Researcher: What surface does this nanobody cover on its target, a DUF4440 domain-containing protein from Nocardia?

Modeller: It lies across several strands, their connecting loops and the edge of a helix. All structures and binding outcomes here are computed, not measured.

Researcher: The target sequence is MPDTWSDPLDPVTEIEKAHALLATWLGSEAPRQIFDEFARTLHVAFTMVTIDGTTVDRAELLEGLPAARNSRPGLVIEISQARILVGTAELVVVRFLERHRLADAHTDRSVTAVLSVDEVRGFSWRALQETAVAD

The starting nanobody is EVQLVESGGGVVQPGGSLRLSCAASGSIEYADLAAWYRQAPGKQRELVALIFSSKSTSSADSVKGRFTISRVNAKDTVYLQMNSLRPEDTALYYCYMDNFSFFLLYDYWGQGTLVTVSS

Here is the predicted structure of the unmutated complex.
């Protein structure tokens, strides 16, 4: 297991916060402030690989998210099984399960993510990759 | 351009059954969510049932135990089996699918198929 993370900043709290913002945006008639706050969690050089294998950069993601507002009304995103794989003063690599839930139904993704550490702002999302979890 | 085409609507007596089908006219890669909505005269459109590509489902309380949603992922096809139909199920039923990609939201709606339950 990696060494115990003793920094007062908790990467799991950041993971939960970013996904709560995203779920609020996707799942409701959320105010623009939710989108702006979500965008500020992303590193300027952020990239991700989606469950379909598409690479998306920060600009592409933020260009598409306005149209996705309330596209899944009532969406809840639940984070579980978070595991710090690497923790340094400059970055954290984490793995977690991301559950998208609509009422009684759900779909899961296994995520590996890289968070950059900033002593003033905390964390920013540098990269992530999602893999679909079959039921 | 992809279109969703519903079929299977019609007129039935209370207690009857119908099976609605919805097929995409083209390929919808990674249609993650599929659903049926309905709109009765004078009412707002409401969710009837949804299904993820994982086959996990949810149904509105008003139809639980009577309606079953299912899908065939390889064919971008979704079905709604409607049993024990009641007059209050009379509505225009719409098929919905989306490809949930953070890059772009792709959502598709059908034109609707009319279900009439009359005594």

Numbering runs sequentially along each chain, without an antibody scheme. Each design is compared with the baseline, the best so far. What do the binder swaps S56W and L105S do?

Modeller: The design scores far below the baseline. Ser56 in CDR2 hydrogen-bonds to the backbone of target His106, and Leu105 in CDR3 rests against target Ser71. With the swaps, the binder has no reliable placement, so new contacts cannot be read.

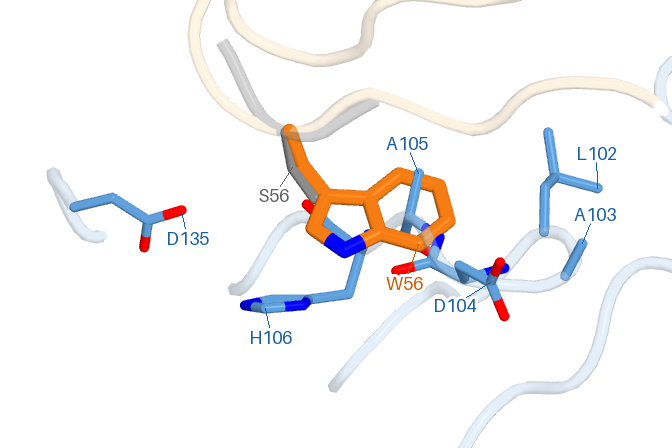
S56W laid onto the earlier pose near target Ala105 and His106, with the old side chain gray, the new one orange and target residues blue. In every panel, a dashed line is a polar contact in that particular model; the discussion ignores those that don't recur across predictions.

Researcher: What about T57K and S58K in CDR2?

Modeller: The calculation strongly disfavors them. Lys57 only grazes the target, and Lys58 meets target Ala103 in place of serine's backbone hydrogen bond to target Asp104. Framework Lys64 also loses its salt bridge to Asp104, so added positive charge brings no new pairing.

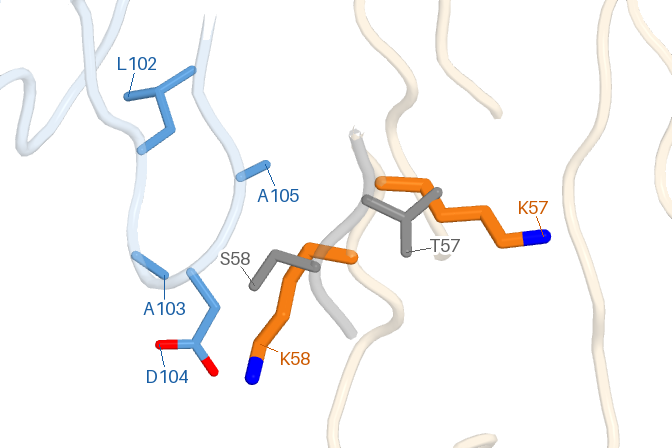
T57K and S58K near target Ala103, Asp104 and Ala105.

Researcher: And S56H with D98T in CDR3?

Modeller: They score level with the baseline, which stays. The pose shifts, and His56 trades target His106 for Ala103. Thr98 replaces a salt bridge to target Arg72 with a backbone hydrogen bond. New bonds to target His106 and Thr107 may compensate.

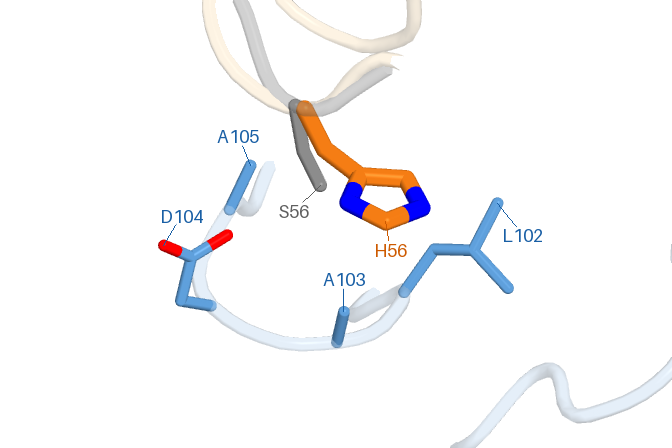
S56H near target Ala103 and Asp104, with the old binder laid onto the new pose.

Researcher: How do F100L and F103G in CDR3 fare?

Modeller: They score far above the baseline and are carried forward. Leu100 keeps target Leu26 and Arg72, leaves His100 and gains a backbone hydrogen bond to Arg109. Phe103 hardly reached the target, while Gly103 lies lightly along its helices. Binder Ser101 now bonds to the backbone of target Ile51, and binder Phe102 reaches target His19. Less bulk may let the loop settle, though neither swap is isolated.

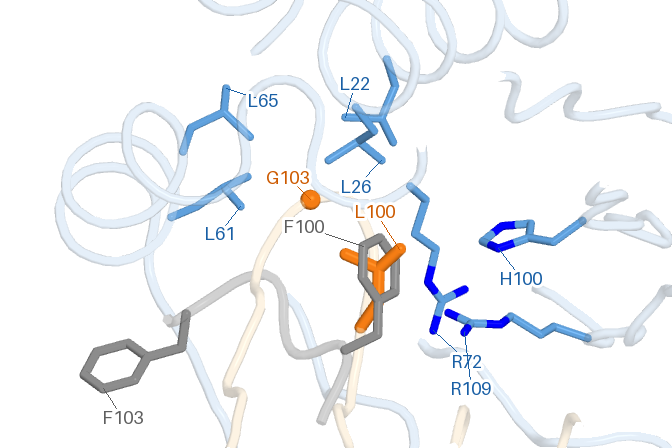
F100L and F103G among target Leu22, Leu26, Leu65, Arg72 and Arg109.

Researcher: What happens with N99H and L100N?

Modeller: This design is heavily disfavored. His99, like asparagine, only skims target Asp52. Asn100 loses leucine's contact with target Leu26 and the bond to Arg109, and binder Ser101 loses its bond to Ile51. A polar amide probably suits this partly greasy spot poorly.

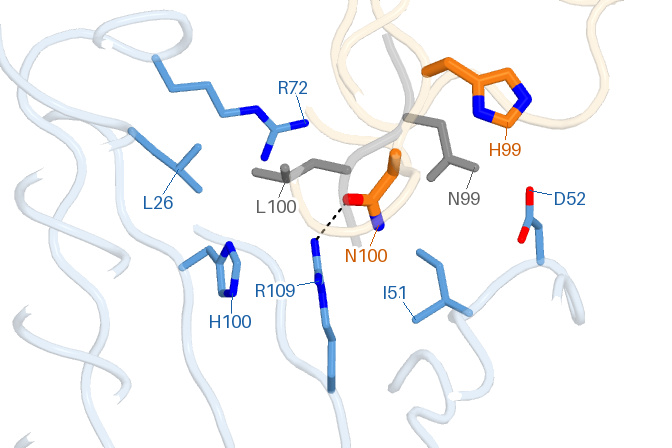
N99H and L100N near target Leu26, Asp52, Arg72 and Arg109.

Researcher: And A31V in CDR1 with Y106K in CDR3?

Modeller: The calculation favors the pair, making it the new baseline. Neither position holds a steady target contact before or after, so the cause is unclear. Elsewhere, binder Tyr30 gains target Ala132 and binder Ser54 gains target Thr107, while binder Leu104 leaves target Met48.

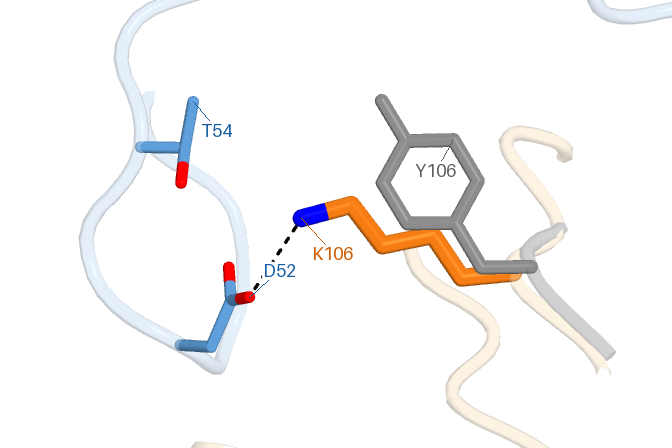
Y106K near target Asp52 and Thr54.

Researcher: What do L50F and S58E do in CDR2?

Modeller: The score hardly moves, so the baseline stays. Phe50 keeps target Leu102 and adds Ala105. Ser58 now makes only faint contact; Glu58 reaches target Ala103 but puts a negative charge beside Asp104. Gains and costs may cancel.

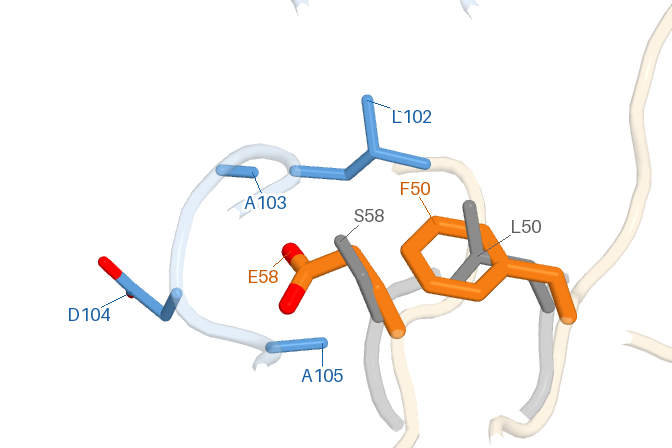
L50F and S58E near target Leu102, Ala103, Asp104 and Ala105.

Researcher: How about D98W and L100Q?

Modeller: They score far below the baseline. Trp98 leans on target Arg72 but cannot pair with its charge, and binder Asp32 loses its bridge there too. Gln100 hydrogen-bonds to target Arg109 but gives up Leu26, echoing the earlier asparagine.

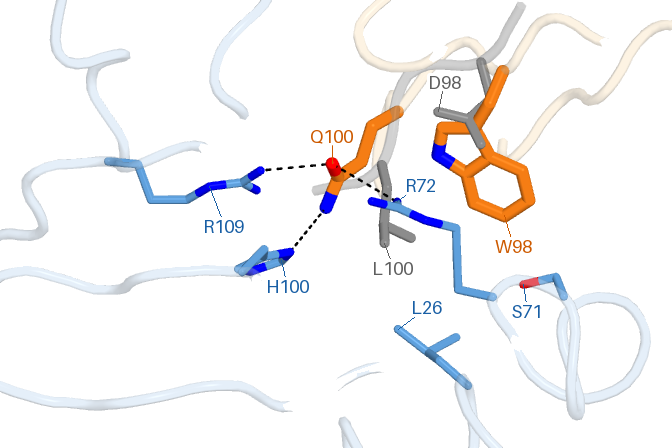
D98W and L100Q near target Leu26, Arg72 and Arg109.

Researcher: And S58T with L104S?

Modeller: They are neither favored nor disfavored, and are not kept. Thr58 gains a hydrogen bond to target Asp104, while Ser104 in CDR3 loosens leucine's nonpolar contact with target Val56. One may offset the other.

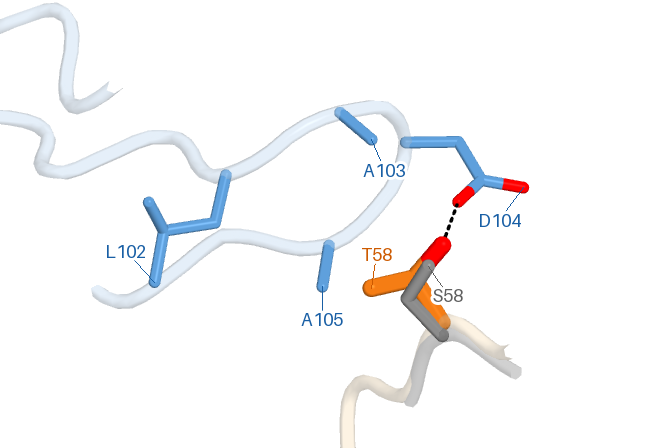
S58T beside target Ala103, Asp104 and Ala105.

Researcher: What comes of D32F in CDR1 with S58G?

Modeller: The calculation disfavors them by a wide margin. Phe32 touches target Ile51 but gives up aspartate's salt bridges to Arg72 and Arg109, and neighboring binder Tyr30 and Leu33 lose contacts. Gly58, like serine, hardly engages. Lost charge pairing or the ring's bulk could be responsible.

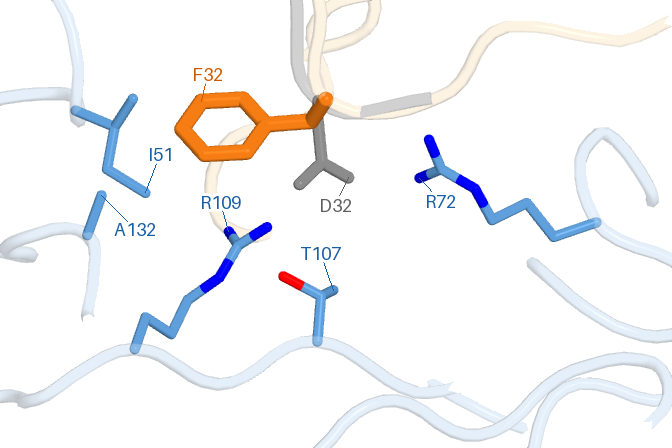
D32F near target Ile51, Arg72 and Arg109.

Researcher: What about L33P in CDR1 with L104F?

Modeller: The design scores about even, leaving the baseline in place. Phe104 extends leucine's contact with target Val56 to Met48 and Leu61. Pro33, however, loses target Leu102 and only brushes Arg72, and binder Asp32 exchanges its salt bridges for a hydrogen bond to target Thr107.

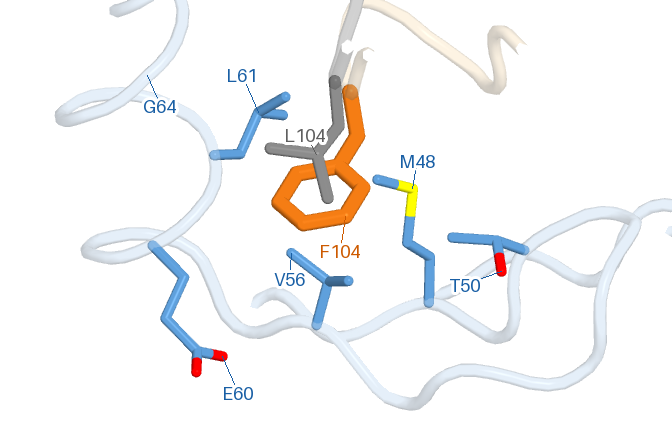
L104F near target Met48, Val56 and Leu61.

Researcher: And F52L in CDR2 with K106T?

Modeller: These score below the baseline. Leu52 keeps target Ala105, His106 and Thr107 but misses Leu102, which binder Leu33 and Leu50 also lose. Position 106 has no steady contact either way. The phenyl ring may hold that nonpolar cluster together.

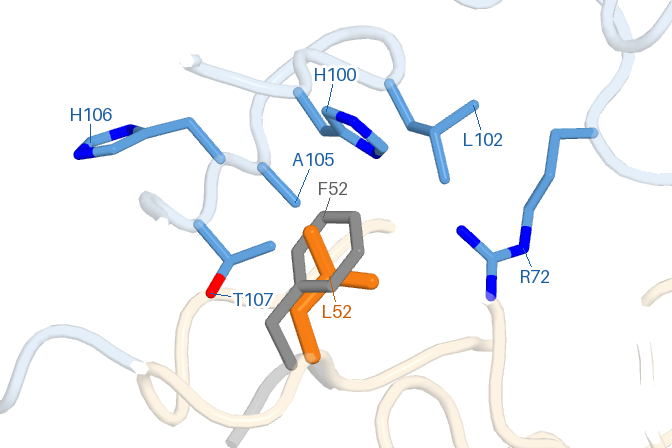
F52L beside target Leu102, Ala105, His106 and Thr107.

Researcher: What does F52W do alongside S54T?

Modeller: The pair is disfavored. Trp52 keeps phenylalanine's partners and adds target Arg72 and His100. But Thr54 lacks serine's hydrogen bond to the backbone of target His106, and binder Ser56 loses its close fit there. Wider contact apparently fails to repay a loosened strand edge.

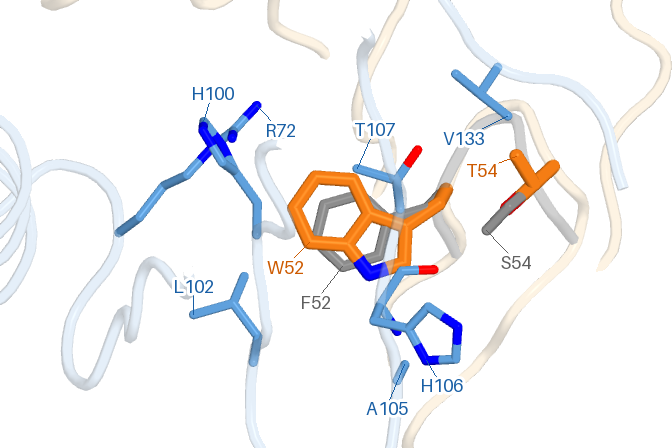
F52W and S54T near target Arg72, His100, His106 and Thr107.

Researcher: How do N99M and L104F fare together?

Modeller: They score above the baseline and replace it. Met99 trades a hydrogen bond to target Asp52 for close contact along Thr50, Ile51 and Asp52. Phe104 spreads from target Val56 onto Met48, Thr50 and Leu61, and binder Lys106 bonds to target Thr54. Covering this largely nonpolar patch plausibly helps, though the credit cannot be divided.

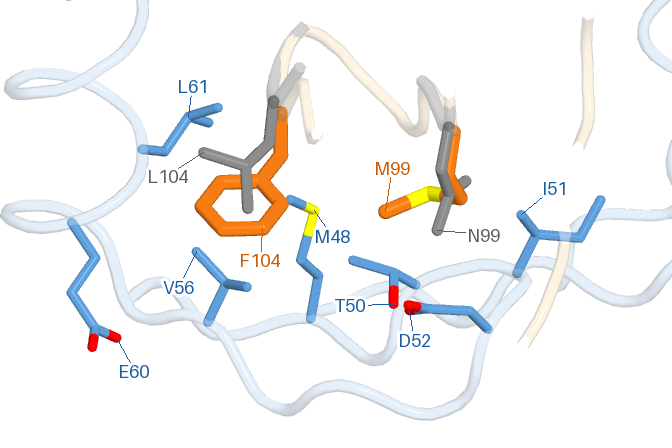
N99M and L104F over target Met48, Thr50, Ile51, Asp52, Val56 and Leu61.

Researcher: And D32G with S58N?

Modeller: The score is essentially unchanged, and so is the baseline. Asn58 stays as loosely engaged as serine, while Gly32 drops the bridges to target Arg72 and Arg109. Those bridges seem dispensable here, so their loss alone may not explain the D32F design.

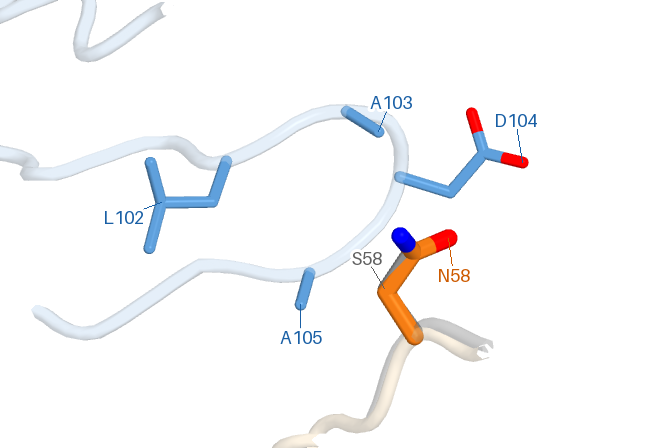
S58N near target Leu102, Ala103, Asp104 and Ala105.

Researcher: What about L33F and G103L?

Modeller: The calculation disfavors them. Phe33 keeps leucine's partners, target Arg72 and Leu102. Leu103 presses into target Leu22, Trp25, Leu26, Phe38 and Leu65, much more closely than glycine. But binder Phe102 loses target His19, and binder Phe104 loses target Met48 and Leu61. Filling that space probably displaces the neighboring rings.

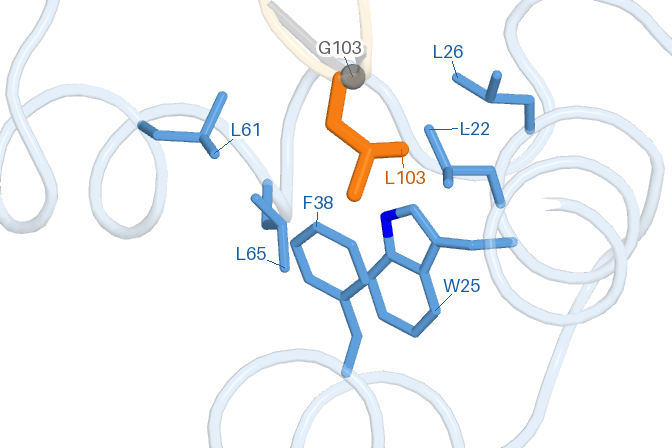
G103L among target Leu22, Trp25, Leu26, Phe38 and Leu65.

Researcher: And S54N with T57S?

Modeller: They score alongside the baseline and are not adopted. Asn54 preserves the backbone hydrogen bond to target His106, though not the contact with Thr107. Ser57, like threonine, only skims target Asp104 and Ala105.

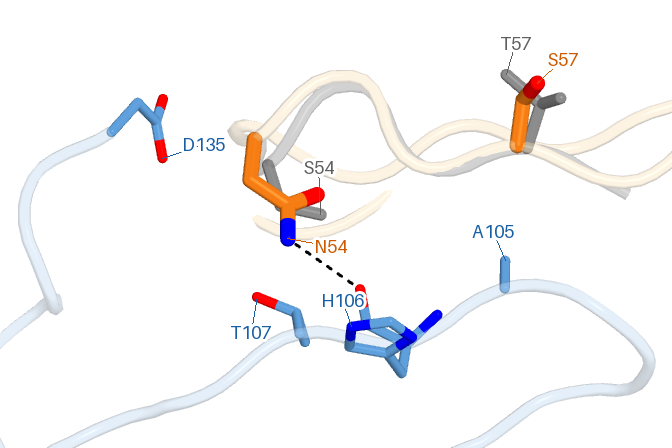
S54N and T57S near target Ala105, His106 and Thr107.

Researcher: What about E29P in CDR1 with S54N?

Modeller: The calculation shows no preference, so the baseline stands. Pro29 rests against target Asp52, removing glutamate's like charge there, and Asn54 again keeps the His106 bond. Binder Leu33 loses target Leu102, perhaps offsetting any relief.

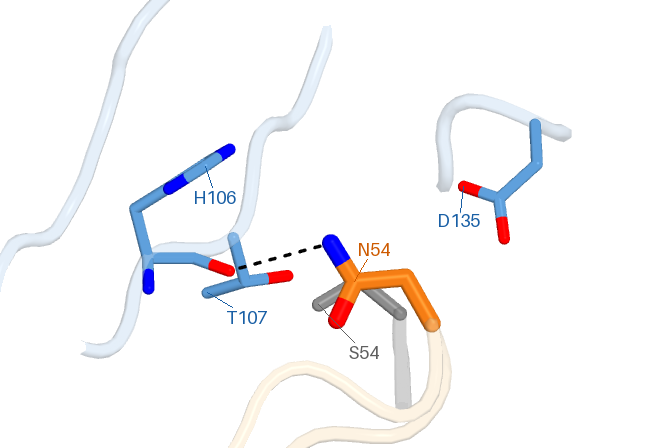
S54N near target His106 and Thr107.

Researcher: Which design is best overall?

Modeller: The one carrying A31V, N99M, F100L, F103G, L104F and Y106K. It scores far above the start, with a confidently predicted interface. Its sequence is EVQLVESGGGVVQPGGSLRLSCAASGSIEYVDLAAWYRQAPGKQRELVALIFSSKSTSSADSVKGRFTISRVNAKDTVYLQMNSLRPEDTALYYCYMDMLSFGFLKDYWGQGTLVTVSS

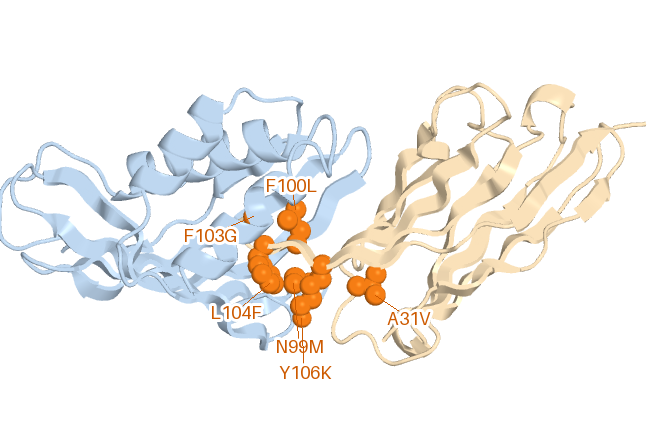
The whole final complex, with the target pale blue, the binder pale orange and side chains that differ from the start as orange spheres.

Researcher: What does this target want from a binder?

Modeller: The predictions favor a closely fitted, largely nonpolar CDR3, although paired swaps make each preference an inference. Binder Met99 covers target Thr50 to Asp52, Leu100 meets target Leu26, and Ser101 bonds to the backbone of target Ile51. Binder Phe102 sits in the pocket lined by target His19, Leu22, Phe38 and Trp125, and binder Phe104 covers target Met48, Val56 and Leu61, with glycine between the rings.

In CDR2, they favor phenylalanine at 52 against target Leu102, and small polar side chains at 54 and 56 bonding to the backbone of target His106. Binder Asp32 and Asp98 pair with target Arg72, though each is replaceable in some designs.

The calculation disfavors designs with amides at 100, bulk at 103, leucine or tryptophan at 52, large rings at 32 or 98, or lysines at both 57 and 58. Extra contacts seem to help only when their neighbors stay seated.